# Substitutions in a minibinder against the endoribonuclease YbeY

The target is the endoribonuclease YbeY from Candidatus Pelagibacterales, a bacterial enzyme involved in ribosomal RNA processing. The binder is an 83-residue, three-helix minibinder. Structures and binding outcomes here are all computed, and only experiments could confirm them.

Target sequence, possibly one domain of the protein: MIKTNILIDNNIWFNRIKNPNDYFKKKLIKLSKVMPKLKKKYEISILLSSSKEIKELNKKFRKKNKVSDVLSFPFWDELNPKIFKNDKIYLGDIAICFEVINGRAKNKNFKLEFDKAWVHGFLHLLGYDHNNEKNYKKMNNLEKKIINFI

Starting binder sequence: GSNYPNYYGYLVGLQEAKFMSYKERKKYIKDMEKQLKEMAKDYEEYLKKESKLSEEEIKKKVDKFNKRNDKIIEDMKEEMLNN

This is the structural model for those sequences.
Amino acid sequence: MIKTNILIDNNIWFNRIKNPNDYFKKKLIKLSKVMPKLKKKYEISILLSSSKEIKELNKKFRKKNKVSDVLSFPFWDELNPKIFKNDKIYLGDIAICFEVINGRAKNKNFKLEFDKAWVHGFLHLLGYDHNNEKNYKKMNNLEKKIINFI
Amino acid sequence: GSNYPNYYGYLVGLQEAKFMSYKERKKYIKDMEKQLKEMAKDYEEYLKKESKLSEEEIKKKVDKFNKRNDKIIEDMKEEMLNN
């Protein structure tokens, strides 16, 4: 089971995702079914963000001056998510850029492009990466499986 | 909910600061700093119990975790208290 905390930078998000809390509740139930090895209760934060906010976060905390579609901020460094004694584990934050997702969707399927972004960010919070060809293929295959199911 | 003091807690603080007194802003930052210190202690205990890392490697990882957290707190103080 995955709990989400949602913070919205701009009301324009409601034009595309009417009820973000309900949206993630439904999607994460399906994600838990396709990833049955997630045995603990996880918690994440979803930052429904903007180009401006993403750029500032990159500048202040990653010393980069660019815009990305998604930023993942793992809370624990290089860690197995089994860190706490209790059943509840905070994984970190995922920031998603409205302008990039909206531009990529080109009025076709905003929710599909949105799901691709937050799923990608979520897998990074779990420790998946693209640091070599084997890991790239493993993560990519898992992303496709999740997107087709949710 | 959870008041996890990562970038969620940082951005909530910045968004809500205009509705807070100076004393309320100081308390928000202090509470977040306290929570981060408690989580650093939990992290160290986990590494000692569950990892095969040396004491030196554990200290290095905990120091890195604290340094990142200190940077967040320092920026919150600048944005919420010094403007």

## The site

The target surface combines greasy and charged patches. Leu7, Leu47, Leu57 and Phe61 offer apolar surface, as do Phe73, Phe75 and Trp76. Around them sit the acids Asp77, Glu78 and Asp93 and the bases Lys60, Lys82 and Lys85.

In the starting model, the binder's N-terminal loop and helix 1 cover the strands and the helix containing Leu57. Helix 2 lies over the loop from Phe75 to Lys85, and helix 3 reaches both Asp77 and Lys60. Each mutant below is compared with the reference, the best design so far, which at first is the starting binder.

## Asparagine 6 to proline, lysine 49 to glutamate

This mutant is less likely to bind, by the model, so the reference stands. In the reference, loop residue Asn6 hydrogen-bonds to Asp93 and to the backbone of Phe73, and also touches Phe75. Pro6 keeps only Phe75. On helix 2, Lys49 has no steady partner, while Glu49 forms a salt bridge with target Lys85. That new bridge does not offset the overall loss, which may reflect proline's inability to replace the asparagine side chain's hydrogen bonds.

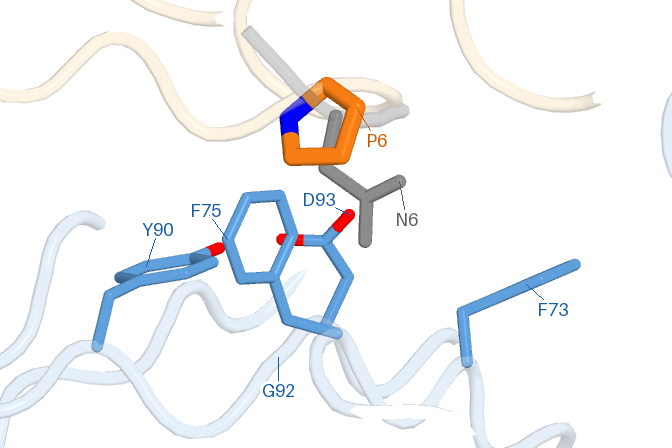
Asparagine 6 to proline, near target Phe73, Phe75, Tyr90, Gly92 and Asp93; the old side chain is gray, the new one orange and the target residues blue. Each close-up shows one of several predicted models, with close polar atoms joined by dashes; only those that persist from model to model count as bonds in the text.

## Tyrosine 10 to isoleucine, lysine 64 to threonine

The pair is predicted to destabilize the complex, and the reference is kept. Tyr10, on helix 1, rests against Leu57 and Phe61 and hydrogen-bonds to Lys60; Lys64, on helix 3, pairs with Asp77. Neither replacement holds a steady contact, and the binder settles in a different pose. Isoleucine cannot hydrogen-bond through its side chain and threonine has no charge, so both polar links are probably missed, though their shares cannot be separated.

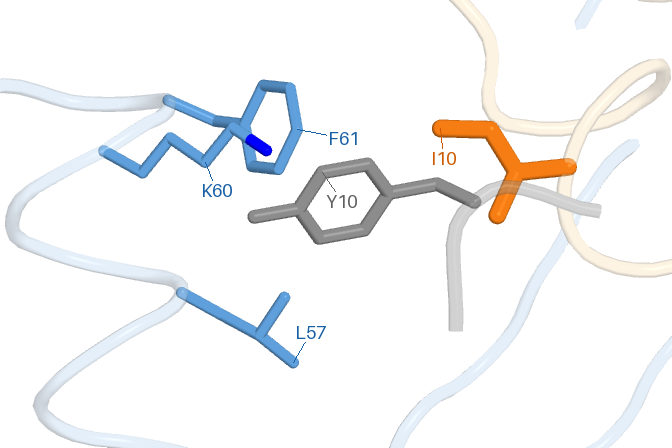
Tyrosine 10 to isoleucine, beside target Leu57, Lys60 and Phe61.

## Serine 2 to leucine, aspartate 42 to glycine

The model sees essentially no change in binding, and the reference is retained. Ser2, near the N-terminus, and Asp42, on helix 2, both have only marginal contact with the target. Leu2 now lies against Tyr90, but binder Tyr4 loses Glu43 and Tyr90, and Tyr46 loses Leu79. The new apolar contact seems to be balanced by those losses.

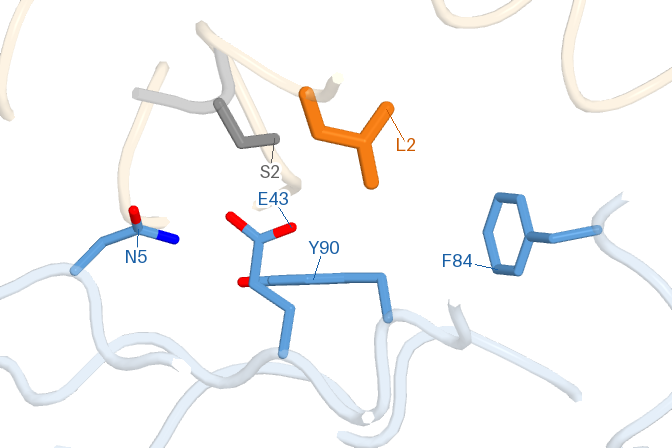
Serine 2 to leucine, with target Asn5, Glu43, Phe84 and Tyr90.

## Proline 5 to alanine, tyrosine 8 to phenylalanine

By the model, this mutant is less likely to bind than the reference, which carries on unchanged. Position 5 makes only slight contact before and after. Tyr8, on helix 1, covers Asn5, Leu7, Ser45 and Leu47; Phe8 instead meets Leu47, Leu57, Phe73 and Asp93. Elsewhere, Asn6 loses its hydrogen bond to the backbone of Phe73. Phenylalanine keeps the aromatic ring but lacks the hydroxyl, which may matter at this partly polar spot.

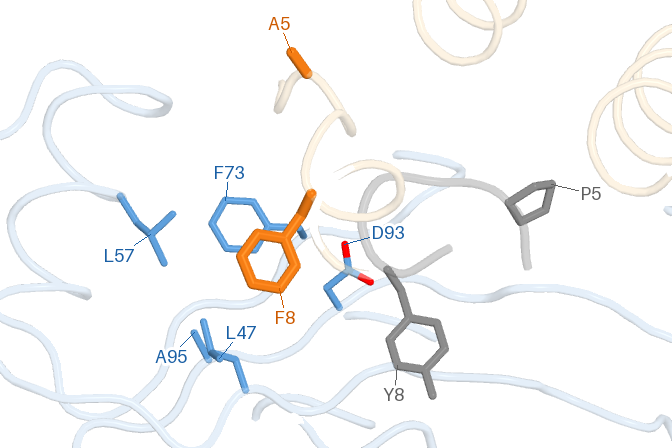
Tyrosine 8 to phenylalanine and proline 5 to alanine, near target Leu47, Leu57, Phe73, Asp93 and Ala95.

## Tyrosine 10 to tryptophan, glutamine 15 to methionine

Together these substitutions are predicted to destabilize the complex, leaving the reference in place. Trp10 gives up Leu57, Phe61 and the hydrogen bond to Lys60, keeping only a glancing contact with Asp93. Met15, one helix turn beyond Leu11, has a weaker hold on Leu7 than Gln15 does. The pose also shifts. Tryptophan is aromatic but larger than tyrosine, so size may be part of the problem.

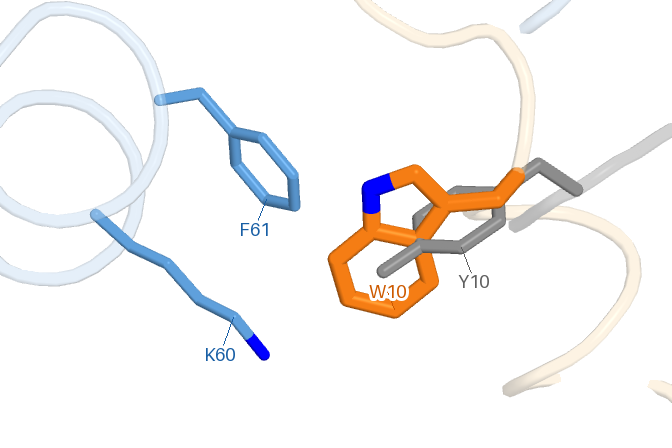
Tyrosine 10 to tryptophan, beside target Lys60 and Phe61.

## Asparagine 6 to proline, leucine 11 to valine

This mutant is far less likely to bind, by the model, and the reference remains. Leu11, on helix 1, fills a patch made by Leu7, Leu47, Glu53 and Leu57. The model does not settle on a reliable placement for the mutant, so its contacts cannot be read. Valine is smaller than leucine and may fill the patch less well, but proline 6 arrives at the same time and the effects cannot be divided.

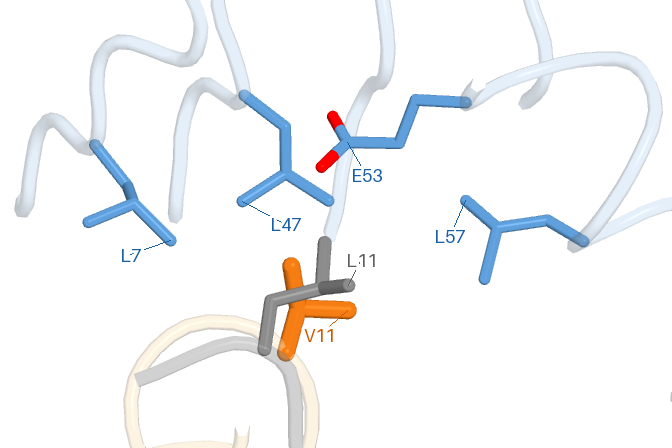
Leucine 11 to valine, facing target Leu7, Leu47, Glu53 and Leu57.

## Asparagine 6 to serine, tyrosine 46 to asparagine

The pair is predicted to stabilize the complex, and both substitutions enter the reference. Ser6 retains Phe75 but gives up the contacts Asn6 makes with Phe73 and Asp93. On helix 2, Asn46 trades Tyr46's contact with Leu79 for a hydrogen bond to the backbone of Ile83, a residue it still touches. Leu47 and Glu50 of the binder also reach Ile83, and Tyr7 now packs against Asp93. The fuller contact around Ile83 may explain the gain, but neither substitution is tested alone.

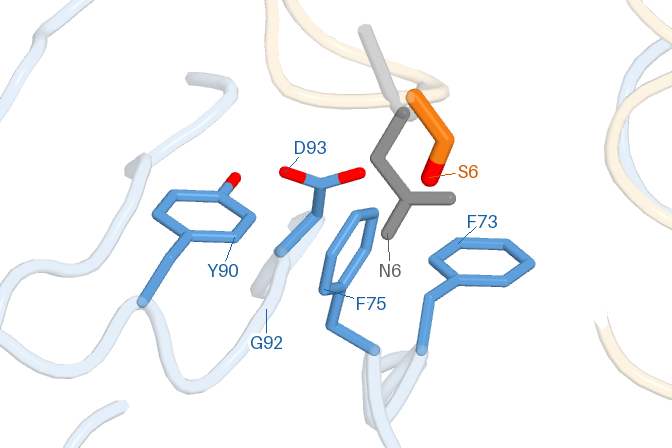
Asparagine 6 to serine, near target Phe73, Phe75, Tyr90, Gly92 and Asp93.

## Lysine 61 to glutamate, lysine 64 to glutamate

The double charge reversal is predicted to destabilize the complex strongly; it is not carried forward. On helix 3, Lys61 bridges to Asp77 and Glu78, and Lys64 to Asp77. Both glutamates are left without a steady contact. Placing negative side chains opposite negative target residues likely replaces attraction with repulsion.

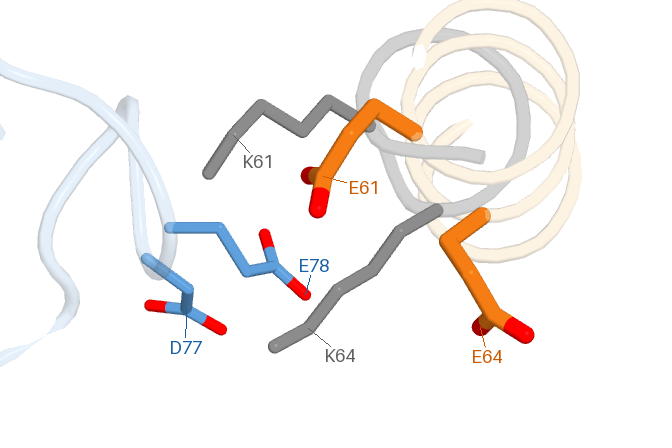
Lysines 61 and 64 to glutamate, opposite target Asp77 and Glu78.

## Arginine 68 to lysine, aspartate 75 to proline

Here the mutant is less likely to bind, by the model, and the reference holds. Lys68, on helix 3, preserves the hydrogen bonds to the backbone of Pro74 and Phe75 and adds a salt bridge with Asp77, but loses the packing on Phe75. Further along the helix, Pro75 still touches Phe61 but cannot form Asp75's salt bridge with Lys60. Loss of that charge pair is a plausible cause, though the substitutions are not separated.

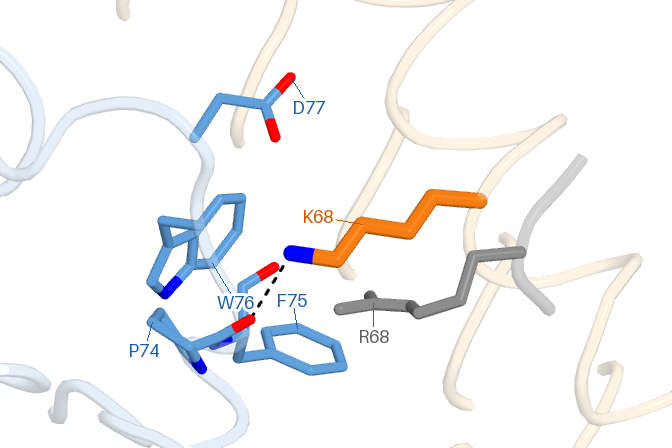
Arginine 68 to lysine, near target Pro74, Phe75, Trp76 and Asp77.

## Leucine 11 to methionine, isoleucine 72 to valine

This mutant is predicted to destabilize the complex, so the reference does not change. Met11 still meets Leu7 and Glu53 but no longer Leu47 or Leu57. Val72, on helix 3, keeps Ile72's contact with Phe61. The visible losses are therefore at position 11, where methionine's more flexible chain may fill the patch less well.

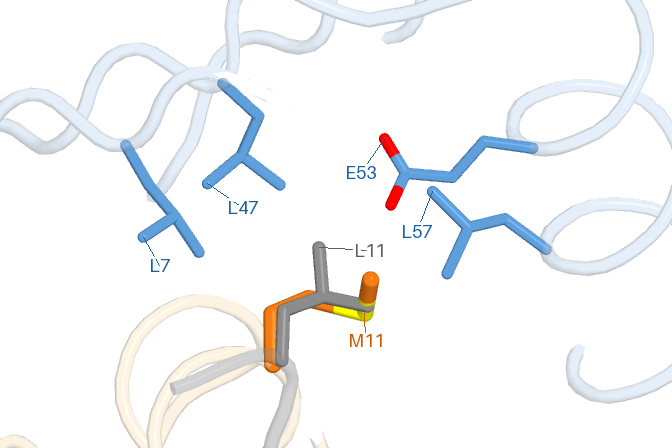
Leucine 11 to methionine, facing target Leu7, Leu47, Glu53 and Leu57.

## Asparagine 3 to glycine, valine 12 to lysine

With these two substitutions the binder is more likely to bind, by the model, and both join the reference. Asn3, in the N-terminal loop, only grazes target Asn5, and Gly3 has no steady contact. On helix 1, Lys12 stays against Leu7 as Val12 does. Tyr4 gains Phe75, while Leu11 loses Leu7. These small shifts do not clearly explain the improvement, nor show which substitution brings it.

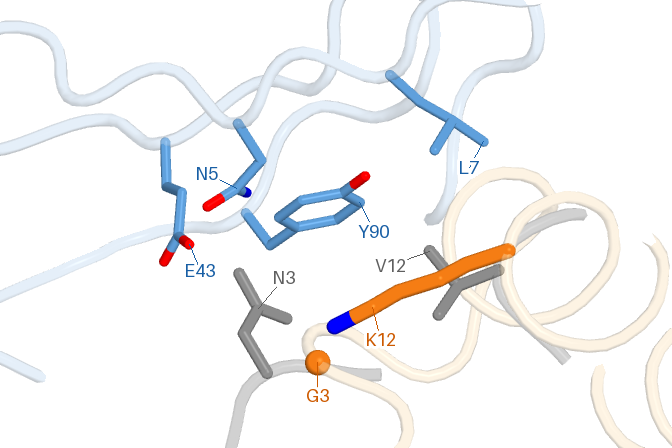
Valine 12 to lysine and asparagine 3 to glycine, near target Asn5, Leu7, Glu43 and Tyr90.

## Tyrosine 10 to arginine, asparagine 46 to isoleucine

The mutant is much less likely to bind, by the model, and is set aside. Arg10 keeps Phe61 and forms a salt bridge with Glu56, but its positive charge sits close to Lys60, where Tyr10 makes a hydrogen bond. Ile46 holds Ile83 and adds Phe84, yet binder Leu47 loses Ile83. Repulsion between Arg10 and Lys60 probably contributes.

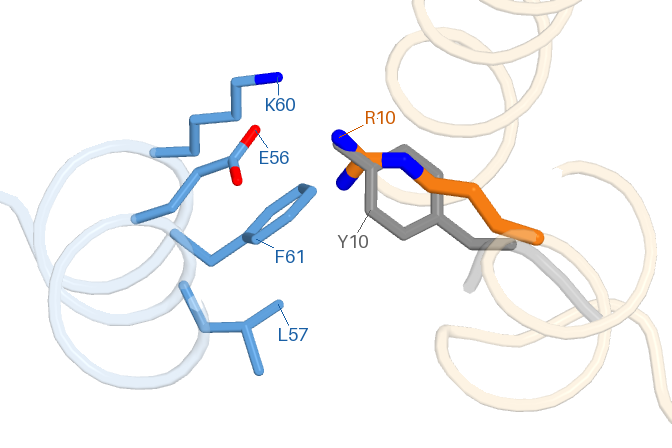
Tyrosine 10 to arginine, near target Glu56, Leu57, Lys60 and Phe61.

## Tyrosine 7 to arginine, glutamine 15 to isoleucine

A large predicted destabilization follows, and the reference stays. Arg7 remains near Phe61 and Phe73, and its backbone still hydrogen-bonds to Asp93, but it no longer packs against that aspartate. Ile15 keeps Leu7 and loses Gln15's hydrogen bond to the backbone of Ile8. An apolar side chain cannot replace that bond, which may account for part of the drop.

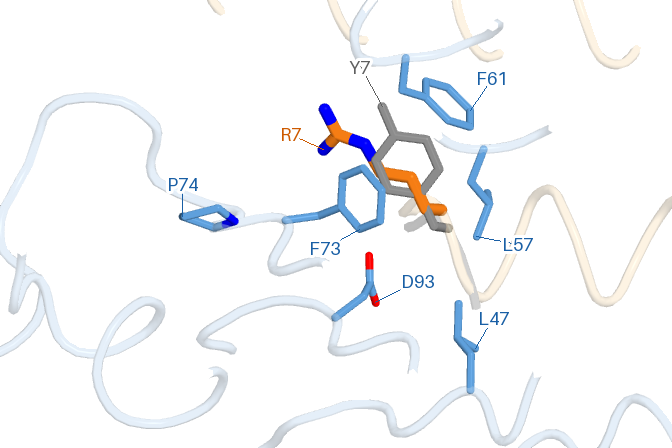
Tyrosine 7 to arginine, near target Leu47, Leu57, Phe61, Phe73, Pro74 and Asp93.

## Tyrosine 4 to phenylalanine, leucine 11 to tyrosine

This pair is predicted to destabilize the complex by a wide margin, and the reference survives. Phe4 keeps both of Tyr4's partners, Phe75 and Tyr90. Tyr11 holds Glu53 and Leu57 but loses Leu47. Tyrosine is bulkier and more polar than leucine, so it may suit this largely apolar patch poorly.

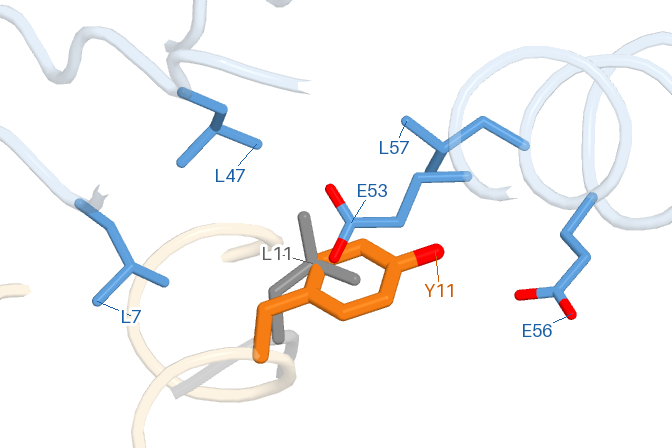
Leucine 11 to tyrosine, near target Leu7, Leu47, Glu53, Glu56 and Leu57.

## Serine 6 to asparagine, glutamine 15 to glutamate

The mutant is far less likely to bind, by the model, and the reference is unchanged. In the reference, Ser6 now hydrogen-bonds to Tyr90 and Asp93; Asn6 exchanges Tyr90 for Phe73 and keeps Asp93. Glu15 loses both Leu7 and the hydrogen bond to the backbone of Ile8. The clearest loss is at position 15, where a negative charge may suit the apolar contact poorly, but the loop change could also contribute.

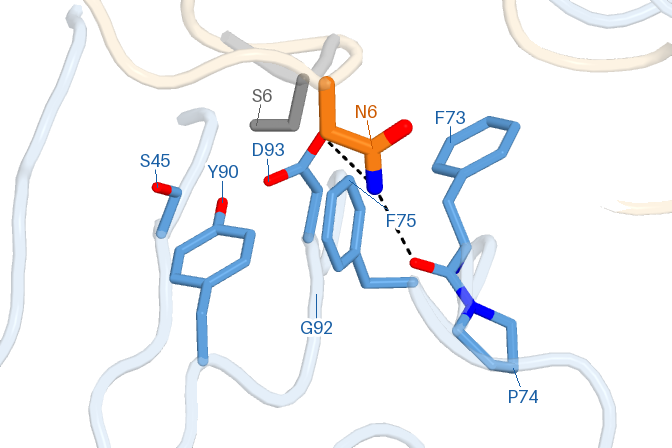
Serine 6 to asparagine, near target Ser45, Phe73, Pro74, Phe75, Tyr90, Gly92 and Asp93.

## Tyrosine 4 to leucine, tyrosine 8 to lysine

Predicted binding falls sharply, and neither substitution is kept. Leu4 has no steady contact in place of Tyr4's hold on Phe75 and Tyr90. Lys8 abandons Asn5, Leu7, Ser45 and Leu47 for faint contact with Tyr90 and Asp93. Losing two aromatic side chains likely strips away much of the packing at this end of the interface.

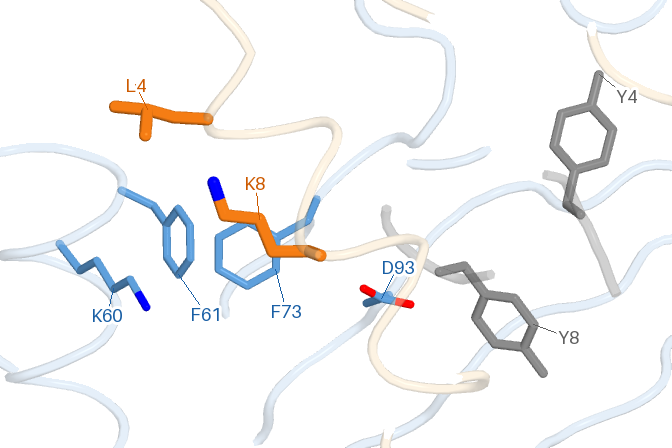
Tyrosine 8 to lysine and tyrosine 4 to leucine, near target Lys60, Phe61, Phe73 and Asp93.

## The best design

The overall best is the reference carrying glycine 3, serine 6, lysine 12 and asparagine 46. It is predicted to bind far better than the starting binder.

Final binder sequence: GSGYPSYYGYLKGLQEAKFMSYKERKKYIKDMEKQLKEMAKDYEENLKKESKLSEEEIKKKVDKFNKRNDKIIEDMKEEMLNN

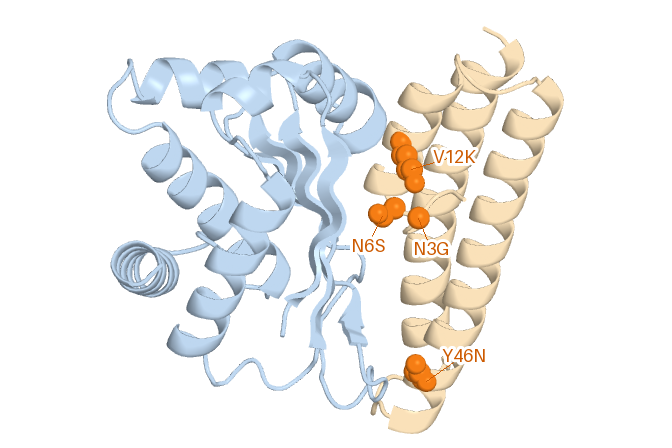
The whole final complex, with the target pale blue, the binder pale orange and the side chains that differ from the start shown as orange spheres.

## What this target wants from a binder

The predictions favor an aromatic and apolar face on helix 1. Tyrosine is the best residue tried at positions 7, 8 and 10, though always changed alongside another residue, and at 10 it joins contact with Phe61 to a hydrogen bond with Lys60. Leucine suits position 11 better than valine, methionine or tyrosine in the pairs tried, and glutamine 15 outperforms methionine, isoleucine and glutamate with the same caveat. At position 4 an aromatic ring keeps its contacts where leucine does not, although neither change is isolated.

On helix 3, the model favors lysines at 61 and 64 facing Asp77 and Glu78; reversing both charges is strongly unfavorable. Arginine 68 and aspartate 75, facing Phe75 and Lys60, also look worth keeping, though they are only tested together.

A small polar residue is favored at position 6, where serine appears in the best design and proline in two weaker ones. Asparagine 46 and lysine 12 are also favored, but each arrives with a partner. The patterns to avoid are like charge facing like charge, and loss of the packing and hydrogen bonds that helix 1 already provides.